# An antibody Fv against a Cupriavidus RNA-binding protein

The target is an RNA-binding protein from Cupriavidus, possibly a single domain of it. Its site comprises a largely hydrophobic face of beta strands, the neighbouring loops and the C-terminal tail. All structures here are models, and every gain, loss or preservation of binding is computed rather than measured.

Target sequence: MSILLLGNLDAAATDEEIGSFLVKYGLPQYTSIEHVAGDGTRPAVRLTFDTLDDDTLEKLRERIHDMFWRGHKISALVLRERFN

Starting heavy and light variable domains: VH: EVQLQESGPSLVKPSQTLSLTCSVTGDSIASGIWSWIRKFPGNKLEYMGYIYYNGKIYYHPSLKSRISITRDTSKNQYYLQLNSVTTEDTATYYCASEDDDVWGAGTTVTVSS VL: DIVLTQSPATLSVTPGDSVSLSCRASQSVRMYLHWYQQKSHESPRLLIKYQFFFQSGIPSRFSGSGSGTDFTLSINSVETEDFGMYFCQQEYGDALTFGGGTKLEIK

Modelled complex:
């Protein structure tokens, strides 16, 4: 299970459109999506992928980070759990 | 709205144990991640450690031999113990919610004979 | 530990100026770097995570940039409420560490 933080999205983008965009560029369909708080002007989502580990998701993240989508330059980051 | 408040002694003698309490309102410590941070004289900040909703704990490696973080979910409180303190442990101590980005007001602890 | 070096130590400006605060890491932290603000007699306040994730209520005049070892916090048209200390913090290494801070003060 791994988690992607995806930011600088078009505010009008729907969950389905986000999922389709990711699938187009080689990511699996997300298991769940959560809209995260911000100032409302720079929307972000947290996407869970039950079928991926962090290393695999990192390679896939590189495909989309800094890509323009719907007039916005997408930021993408693999969320890591803090070390114990 | 989440609020955190530190409490404990303002003066501790060297070699004693520093004990602090963080009281949390507006959210349950049984969810999320709860931390202790300190600010030394001279504006240096240090993450001391944090406790997860499931009871997992992280300690800063430099403190691991002396630090203990515990909680009481029924009181919605979590605690810091720092053993064998020296004057170098003089600092302002903060508790914080990592999920909510909320810090307590801080409590200043002086370690002095 | 990963050392974060912030420069300058003090930055004196007039409200309305645009400023950039530097944070340099001793080794790559990729994008796992955050910015905090601390005003006098207040607790630290998280501004930005990962250069692109802004906390609620942070004005659009704040922005973060960089990856790897070199990071910048930018404030376009500084306002009087912006004066105070600014800290960077990394979440990449085994130990979470803070930079030494930059004091933003009125000229």
């Amino acid at each position: 299970m791994s988690i992607l933080l995806l930011g600088n999205l078009d505010a009008a983008a729907t969950d389905e459109e986000i999922g389709s965009f990711l699938v187009k560029y080689g990511l699996p369909q997300y298991t769940s999506i959560e809209h995260v708080a911000g100032d409302g002007t720079r929307p972000a989502v947290r996407l869970t992928f039950d079928t991926l580990d962090d290393d695999t998701l990192e390679k896939l993240r590189e495909r989309i980070h800094d890509m323009f989508w719907r007039g916005h330059k997408i930021s993408a980051l693999v969320l890591r759990e803090r070390f114990n | 709205e989440v609020q955190l408040q530190e409490s404990g002694p303002s003066l501790v003698k060297p070699s004693q144990t520093l004990s602090l309490t963080c009281s949390v309102t507006g959210d349950s410590i049984a969810s999320g991640i709860w931390s202790w941070i300190r600010k030394f004289p001279g504006n240096k900040l240090e993450y001391m450690g944090y406790i997860y909703y499931n009871g997992k704990i992280y300690y800063h490696p430099s403190l691991k031999s002396r630090i203990s973080i515990t909680r009481d979910t029924s009181k919605n409180q979590y605690y810091l113990q720092l053993n064998s303190v020296t004057t170098e442990d003089t600092a302002t101590y903060y508790c914080a919610s990592e999920d909510d980005d909320v810090w307590g007001a801080g409590t200043t602890v002086t370690v002095s004979s | 530990d990963i050392v974060l070096t912030q420069s300058p130590a003090t930055l004196s400006v007039t409200p309305g100026d645009s400023v950039s605060l530097s944070c340099r890491a001793s080794q790559s932290v990729r994008m796992y770097l955050h910015w905090y603000q601390q005003k006098s007699h207040e607790s630290p306040r998280l501004l930005i995570k990962y250069q692109f994730f802004f906390q609620s209520g942070i004005p659009s005049r704040f922005s973060g940039s960089g990856s790897g070892t070199d990071f910048t916090l930018s404030i376009n048209s500084v306002e009087t409420e912006d004066f105070g200390m600014y800290f960077c913090q990394q979440e990449y290494g085994d130990a979470l560490t803070f930079g030494g801070g930059t004091k933003l003060e009125i000229k």

Numbering is sequential along each chain, not by an antibody scheme. Binder residues are labelled heavy or light, and the rest belong to the target. Initially, light CDR2 covers the strands around Leu5 and Leu77, while the heavy chain and light CDR3 meet the tail around Arg82. Each trial modifies the current lead and is compared with it.

## The strand face and the tail

Trial 1 changes heavy Lys56 to Arg and light Phe52 to Ile. The lysine forms a salt bridge with Glu81, and the phenylalanine lies across Leu5, Gly7, Ser75 and Leu77. The pair is predicted to be deleterious, so the starting design remains the current lead. Heavy Arg56 keeps the bridge and adds Phe83, but light Ile52 holds only Ser75. Heavy Tyr50 also leaves Arg82, and light Ile58 loses a backbone hydrogen bond to Arg42. Reduced coverage of the strands is a plausible cause, though this trial cannot separate the substitutions.

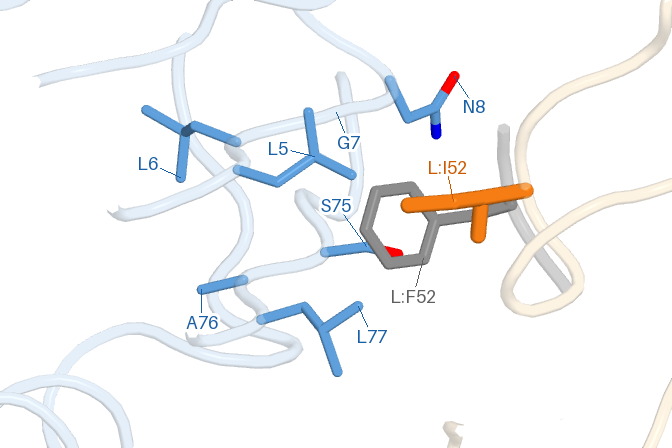
Light Phe52 to Ile near Leu5, Gly7, Ser75 and Leu77, with the old side chain gray, the new one orange and target residues blue. Here and below, any dashes link polar atoms that lie close in one sampled model; the discussion ignores those that don't recur across predictions.

Trial 2 changes light Phe53 to Ile, replacing a ring that rests on Leu5, Val36 and Ala44. This variant is expected to be a stronger binder and becomes the current lead. The isoleucine only grazes the same residues, so added contact does not explain the gain. A smaller hydrophobic group may let the rest of the loop settle more comfortably.

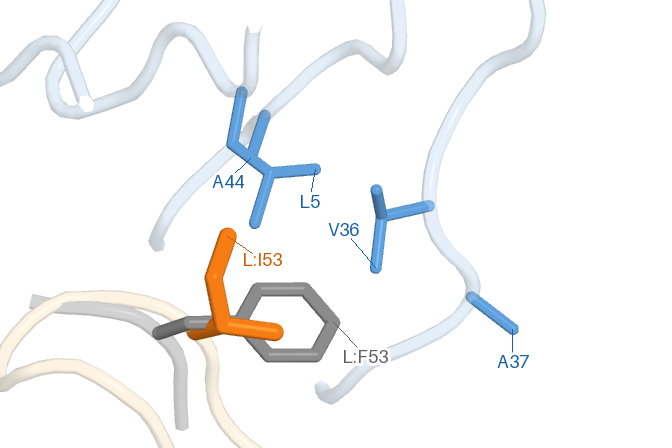
Light Phe53 to Ile beside Leu5, Val36 and Ala44.

Trial 3 takes heavy Lys56 to Arg on its own. In the current lead, this lysine has no persistent target contact. The substitution is predicted to be neutral and is not kept. The arginine pairs with Glu81 and leans on Phe83, while heavy Tyr50 loses its packing against Arg82. These changes may offset each other, and the result suggests that light Ile52 was the liability in trial 1.

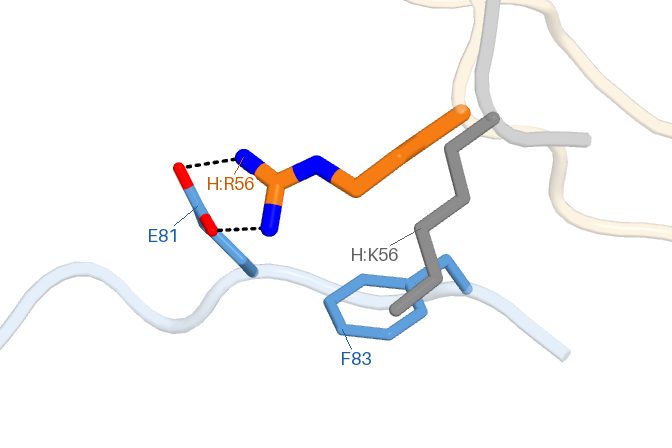
Heavy Lys56 to Arg near Glu81 and Phe83, with the old binder laid onto the new pose.

Trial 4 combines light Tyr92 to His with light Leu96 to Phe. The tyrosine lies against Arg80, with a backbone hydrogen bond to it, and the leucine touches Arg82. A much weaker binder is expected, and both are discarded. Light His92 makes no lasting contact. Light Phe96 still meets Arg82, but heavy Tyr50 no longer does. The smaller, more polar histidine may hold the tail poorly, or the phenylalanine may crowd its neighbours.

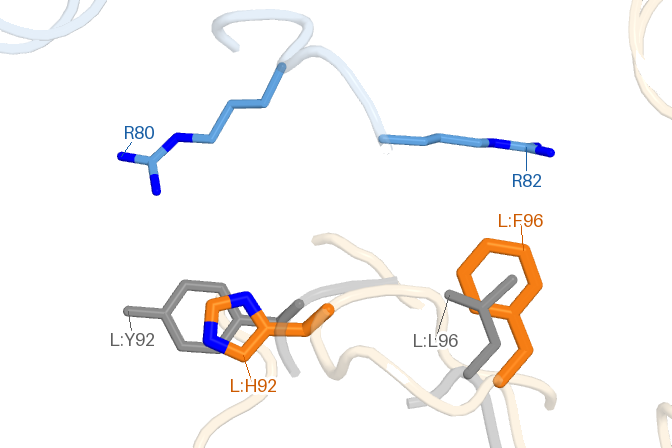
Light Tyr92 to His and light Leu96 to Phe beside Arg80 and Arg82.

## Light CDR2 over the strands

Trial 5 changes light Phe52 to His and light Gly93 to Thr. The phenylalanine now spans Leu5 to Gly7 and Ser75 to Leu77, while the glycine has no regular target partner. Together they are predicted to be strongly deleterious, and the current lead stands. Modelling finds no reliable binding arrangement, so new contacts cannot be assigned. A polar imidazole may suit this hydrophobic patch poorly, although the threonine could also strain its loop.

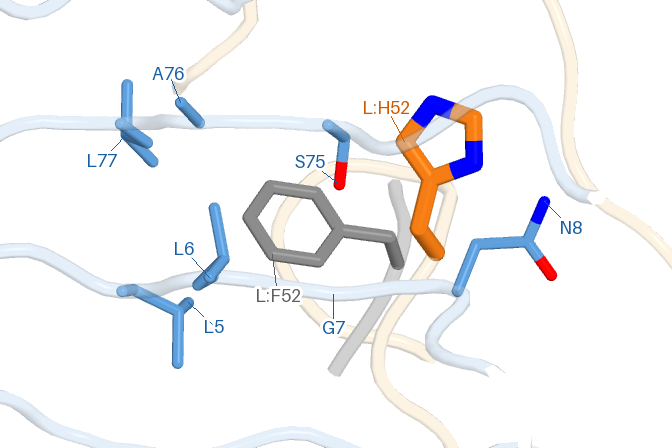
Light Phe52 to His near Leu5, Gly7, Ser75 and Leu77.

Trial 6 pairs light Tyr50 to Asn with light Phe52 to Ile. The tyrosine covers Leu5, Leu77 and Leu79, next to the phenylalanine's patch. This design is expected to be a far weaker binder and is dropped. It too lacks a dependable modelled complex. Removing both rings probably leaves too little flat, nonpolar surface to cover the leucines.

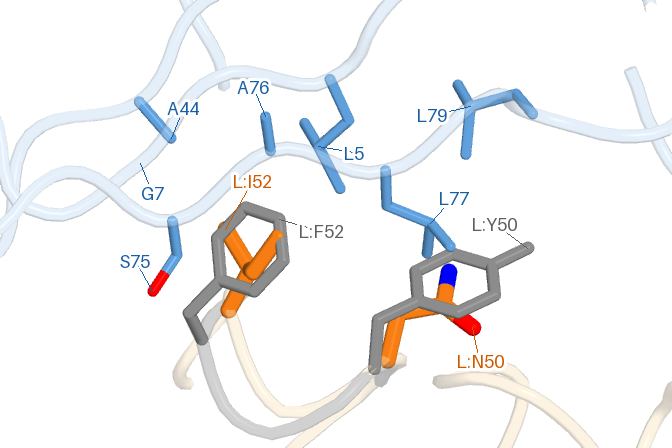
Light Tyr50 to Asn and light Phe52 to Ile over Leu5, Leu77 and Leu79.

Trial 7 changes only light Phe52 to Tyr, adding a hydroxyl to the ring that lies over Gly7 and its neighbours. The prediction is strongly deleterious, so phenylalanine stays. The models fail to settle on a convincing placement. The hydroxyl may lack room, or be buried without a hydrogen-bonding partner. Either way, aromatic character alone appears insufficient here.

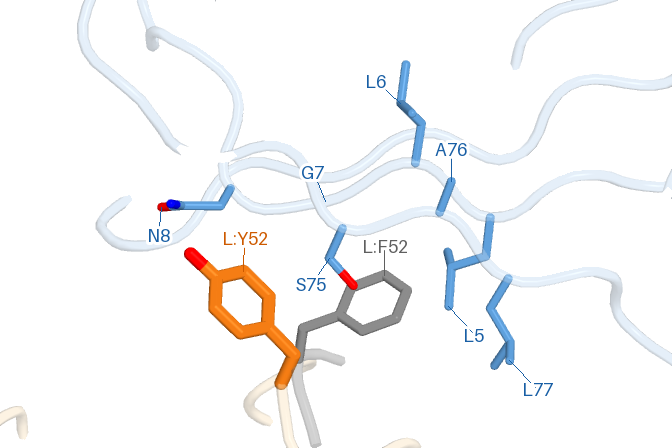
Light Phe52 to Tyr near Leu5, Gly7, Asn8 and Ser75.

Trial 8 changes heavy Asp99 to Thr and returns light Ile53 to Phe. The aspartate has no stable target contact, and the isoleucine skims Leu5, Val36 and Ala44. A much weaker binder is predicted, and neither is retained. The ring again packs against those residues, heavy Thr99 stays unengaged, and light Asp94 gains a backbone hydrogen bond to Arg82. The result agrees with trial 2 in favouring isoleucine, though losing the aspartate may add an indirect cost.

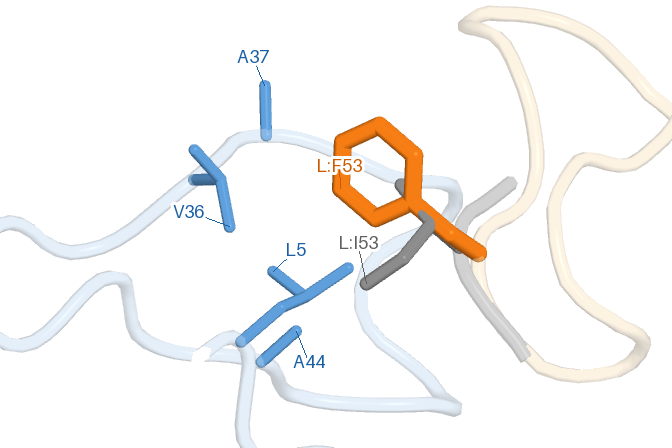
Light Ile53 to Phe beside Leu5, Val36 and Ala44.

## CDR2 of both chains and light CDR1

Trial 9 changes heavy Tyr52 to Phe, where the tyrosine rests against Arg82 and Phe83. The substitution is predicted to be deleterious and is set aside. The new ring merely brushes Glu81, and light Leu96 loses contact with Arg82. The hydroxyl may help orient the ring beside this polar tail, consistent with the tyrosine's hydrogen bond to the Arg82 backbone in the starting model.

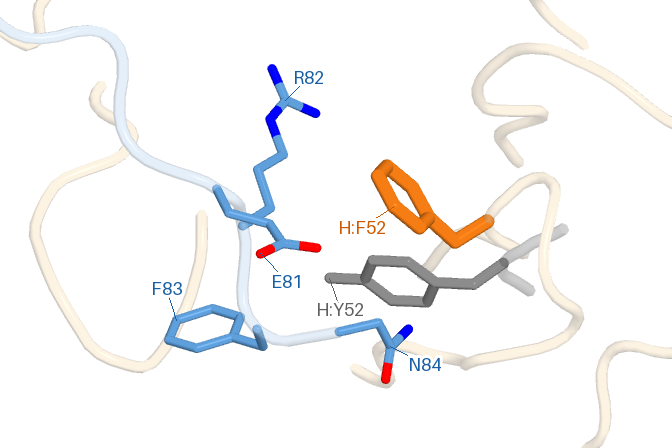
Heavy Tyr52 to Phe near Glu81, Arg82 and Phe83.

Trial 10 changes heavy Asn54 to Asp and light Phe54 to Tyr. The asparagine has no consistent target contact, and the phenylalanine sits against Arg42. The combination is predicted to be beneficial and becomes the current lead. Light Tyr54 still packs against Arg42, heavy Asp54 remains unengaged, and light Met31 loses Leu77. These contacts leave the gain unexplained. A hydroxyl may suit the polar loop, or the added negative charge may complement the arginine-rich tail from a distance.

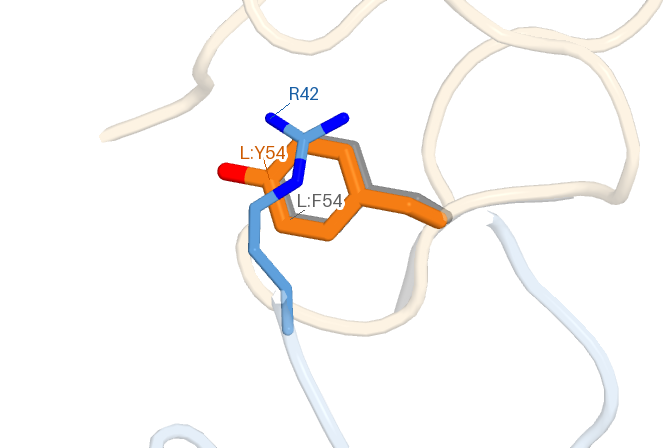
Light Phe54 to Tyr beside Arg42.

Trial 11 tests light Phe52 to Ile alone, at the ring covering Leu5 to Gly7, Ser75 and Leu77. The variant is expected to be a far weaker binder and is not adopted. Isoleucine reaches only Leu5 and Ser75. Light Met31 regains Leu77, but light Lys49 comes near the similarly charged Arg82. With the histidine and tyrosine trials, this suggests that the position needs a side chain that is flat, nonpolar and closely sized to the patch.

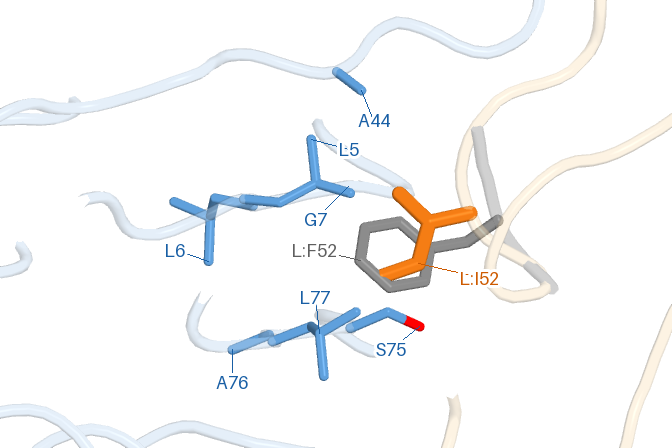
Light Phe52 to Ile over Leu5, Gly7, Ser75 and Leu77.

Trial 12 changes light Gln55 to Leu, at a residue that only skirts Gly38 and Asp39. The predicted effect is neutral, and glutamine stays. Leucine makes similarly faint contact with these residues and Ala37. It probably buries too little surface for its hydrophobicity to matter.

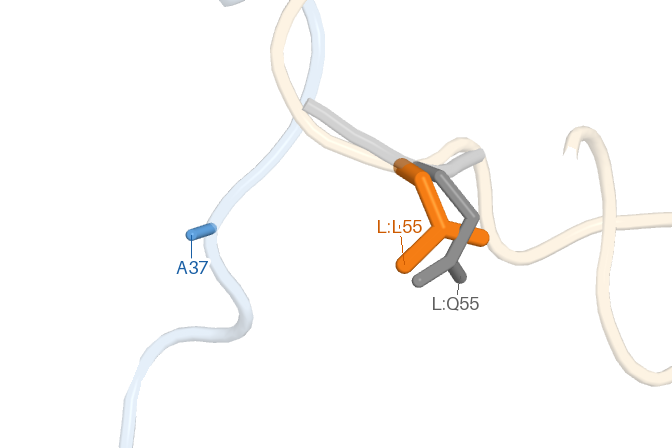
Light Gln55 to Leu near Ala37.

Trial 13 combines light Arg30 to Trp with light Tyr54 to Glu. The arginine forms a salt bridge with Glu58 while lying near the positive Arg61, and the tyrosine rests on Arg42. The pair is predicted to be strongly deleterious and is not carried forward. No trustworthy bound structure emerges. Glutamate could in principle pair with Arg42, but it gives up the ring's packing surface, while tryptophan replaces a charge pair with bulk. Either could be responsible.

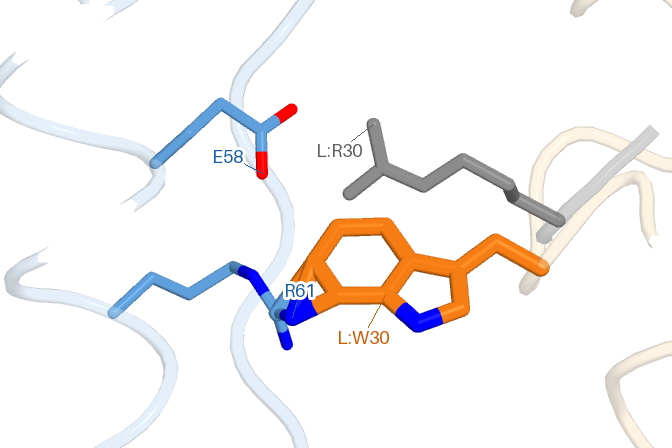
Light Arg30 to Trp near Glu58 and Arg61.

## The C-terminal tail and the Arg42 loop

Trial 14 changes light Gly93 to Ser and light Asp94 to Ala. The glycine has no sustained contact, and the aspartate just reaches Phe83. This design is expected to be a stronger binder and takes over as the current lead. Light Ser93 grazes Arg82 and Phe83, while the backbones of light Ala94 and light Tyr92 hydrogen-bond with the backbone of Phe83. Heavy Tyr50 gains a hydrogen bond to Arg82, and light Arg30 moves from Glu58 and Arg61 to pack against Phe83.

The tail appears to lie more closely along light CDR3. Serine may restrain the loop, and alanine may remove an unfavourable charge near the target's C terminus, but their contributions are not separated.

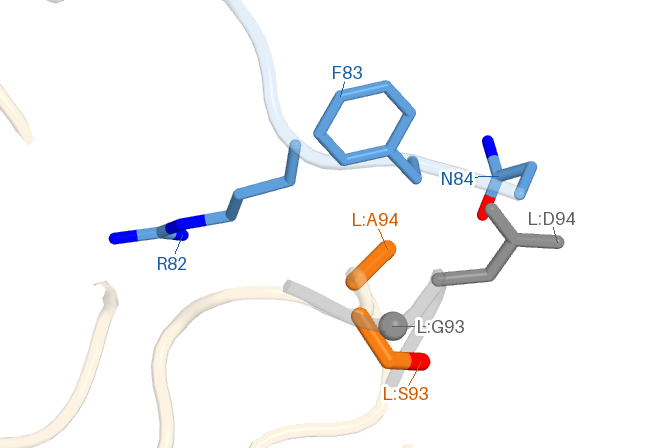
Light Gly93 to Ser and light Asp94 to Ala beside Arg82, Phe83 and Asn84.

Trial 15 changes light Tyr32 to Lys and light Leu96 to Lys. The tyrosine lies on Leu77 and hydrogen-bonds to the Val78 backbone, and the leucine packs against Arg82. Predicted binding is far weaker, so the current lead is unchanged. Light Lys32 hardly reaches Arg80, and light Lys96 has no settled contact. Heavy Tyr50 releases Arg82, and light Arg30 releases Phe83. Lost packing and added positive charge near the target's arginines are both likely costs.

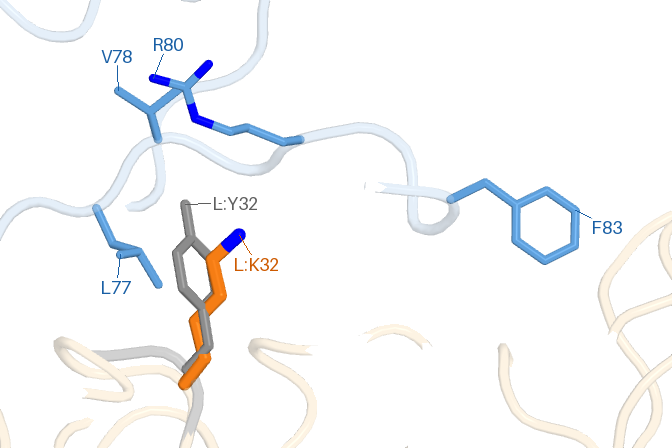
Light Tyr32 to Lys near Leu77, Val78 and Arg80.

Trial 16 pairs light Tyr92 to Lys with light Leu96 to Glu. The tyrosine holds Phe83 through packing and a backbone hydrogen bond, and the leucine adjoins Arg82. These substitutions are predicted to be strongly deleterious, and neither is kept. Light Glu96 forms a salt bridge with Arg82, but light Lys92 disengages. Heavy Tyr50 loses its hydrogen bond, and light Arg30 returns from Phe83 to Glu58. Although heavy Tyr52 and heavy Glu98 gain packing on the tail, the new contacts apparently cannot replace the arrangement around Phe83.

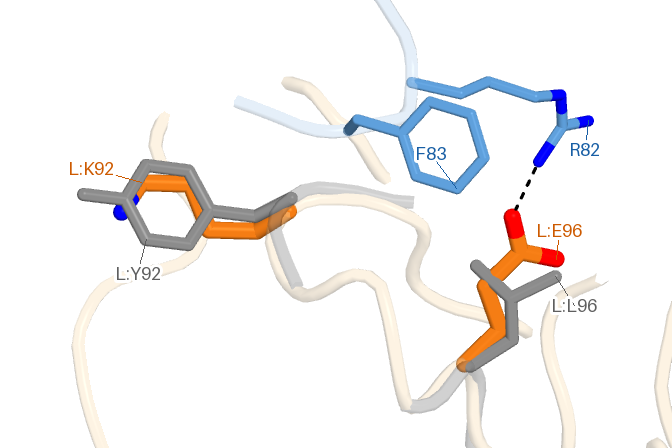
Light Tyr92 to Lys and light Leu96 to Glu beside Arg82 and Phe83.

Trial 17 changes heavy Ile57 to Thr and light Tyr54 to Phe. The isoleucine has no enduring target contact, while the tyrosine now touches Asp39 as well as Arg42. A much weaker binder is expected, and the current lead remains. Light Phe54 keeps Arg42 but loses Asp39, and heavy Thr57 stays unengaged. At the tail, heavy Tyr52 gains a hydrogen bond to the Arg82 backbone, but heavy Tyr50 loses its bond to that residue and light Arg30 leaves Phe83. Together with trial 10, this hints that the light Tyr54 hydroxyl helps, though neither trial isolates it.

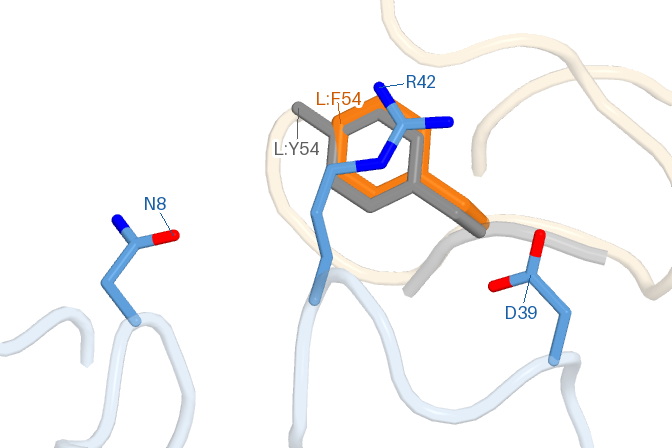
Light Tyr54 to Phe near Asn8, Asp39 and Arg42.

## The whole interface

The best design is the lead from trial 14, carrying heavy Asp54 and light Ile53, Tyr54, Ser93 and Ala94. It is expected to be a far stronger binder than the start, and its interface is modelled with confidence.

Final sequences: VH: EVQLQESGPSLVKPSQTLSLTCSVTGDSIASGIWSWIRKFPGNKLEYMGYIYYDGKIYYHPSLKSRISITRDTSKNQYYLQLNSVTTEDTATYYCASEDDDVWGAGTTVTVSS VL: DIVLTQSPATLSVTPGDSVSLSCRASQSVRMYLHWYQQKSHESPRLLIKYQFIYQSGIPSRFSGSGSGTDFTLSINSVETEDFGMYFCQQEYSAALTFGGGTKLEIK

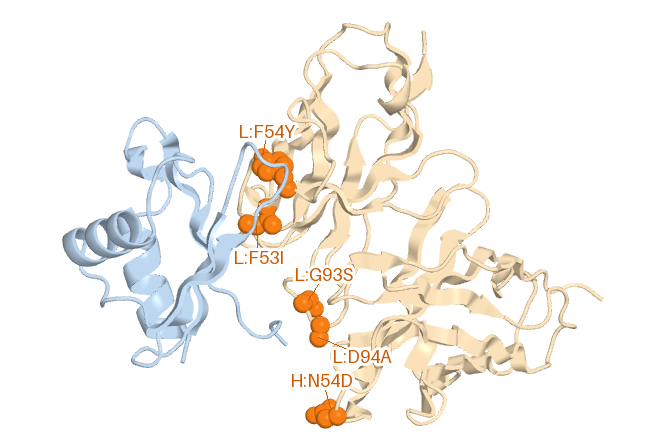
The whole final complex, with the target pale blue, the binder pale orange and side chains that differ from the start as orange spheres.

On the strands, the predictions favour aromatic cover of Leu5 and Leu77 by light Tyr32, Tyr50 and Phe52. The clearest preference is for light Phe52, where both isoleucine and tyrosine are strongly disfavoured on their own. Beside it, light Ile53 is preferred to phenylalanine despite making less contact. Light Tyr54 appears to suit the polar Asp39 and Arg42.

At the tail, the predictions favour surrounding Arg82 with acidic partners, heavy Glu98 and light Glu91, and with packing from heavy Tyr50 and light Leu96. Heavy Tyr52 is preferred to phenylalanine, although it has no steady contact in the final model. Phe83 is held by light Tyr92 and the CDR3 backbone, with small residues favoured together at light 93 and 94.

The predictions argue against replacing the contacting rings with small polar or charged side chains, and against adding lysines near the tail's arginines, though that evidence comes from paired substitutions. They also give no reason to add a salt bridge at the expense of existing packing and backbone hydrogen bonds.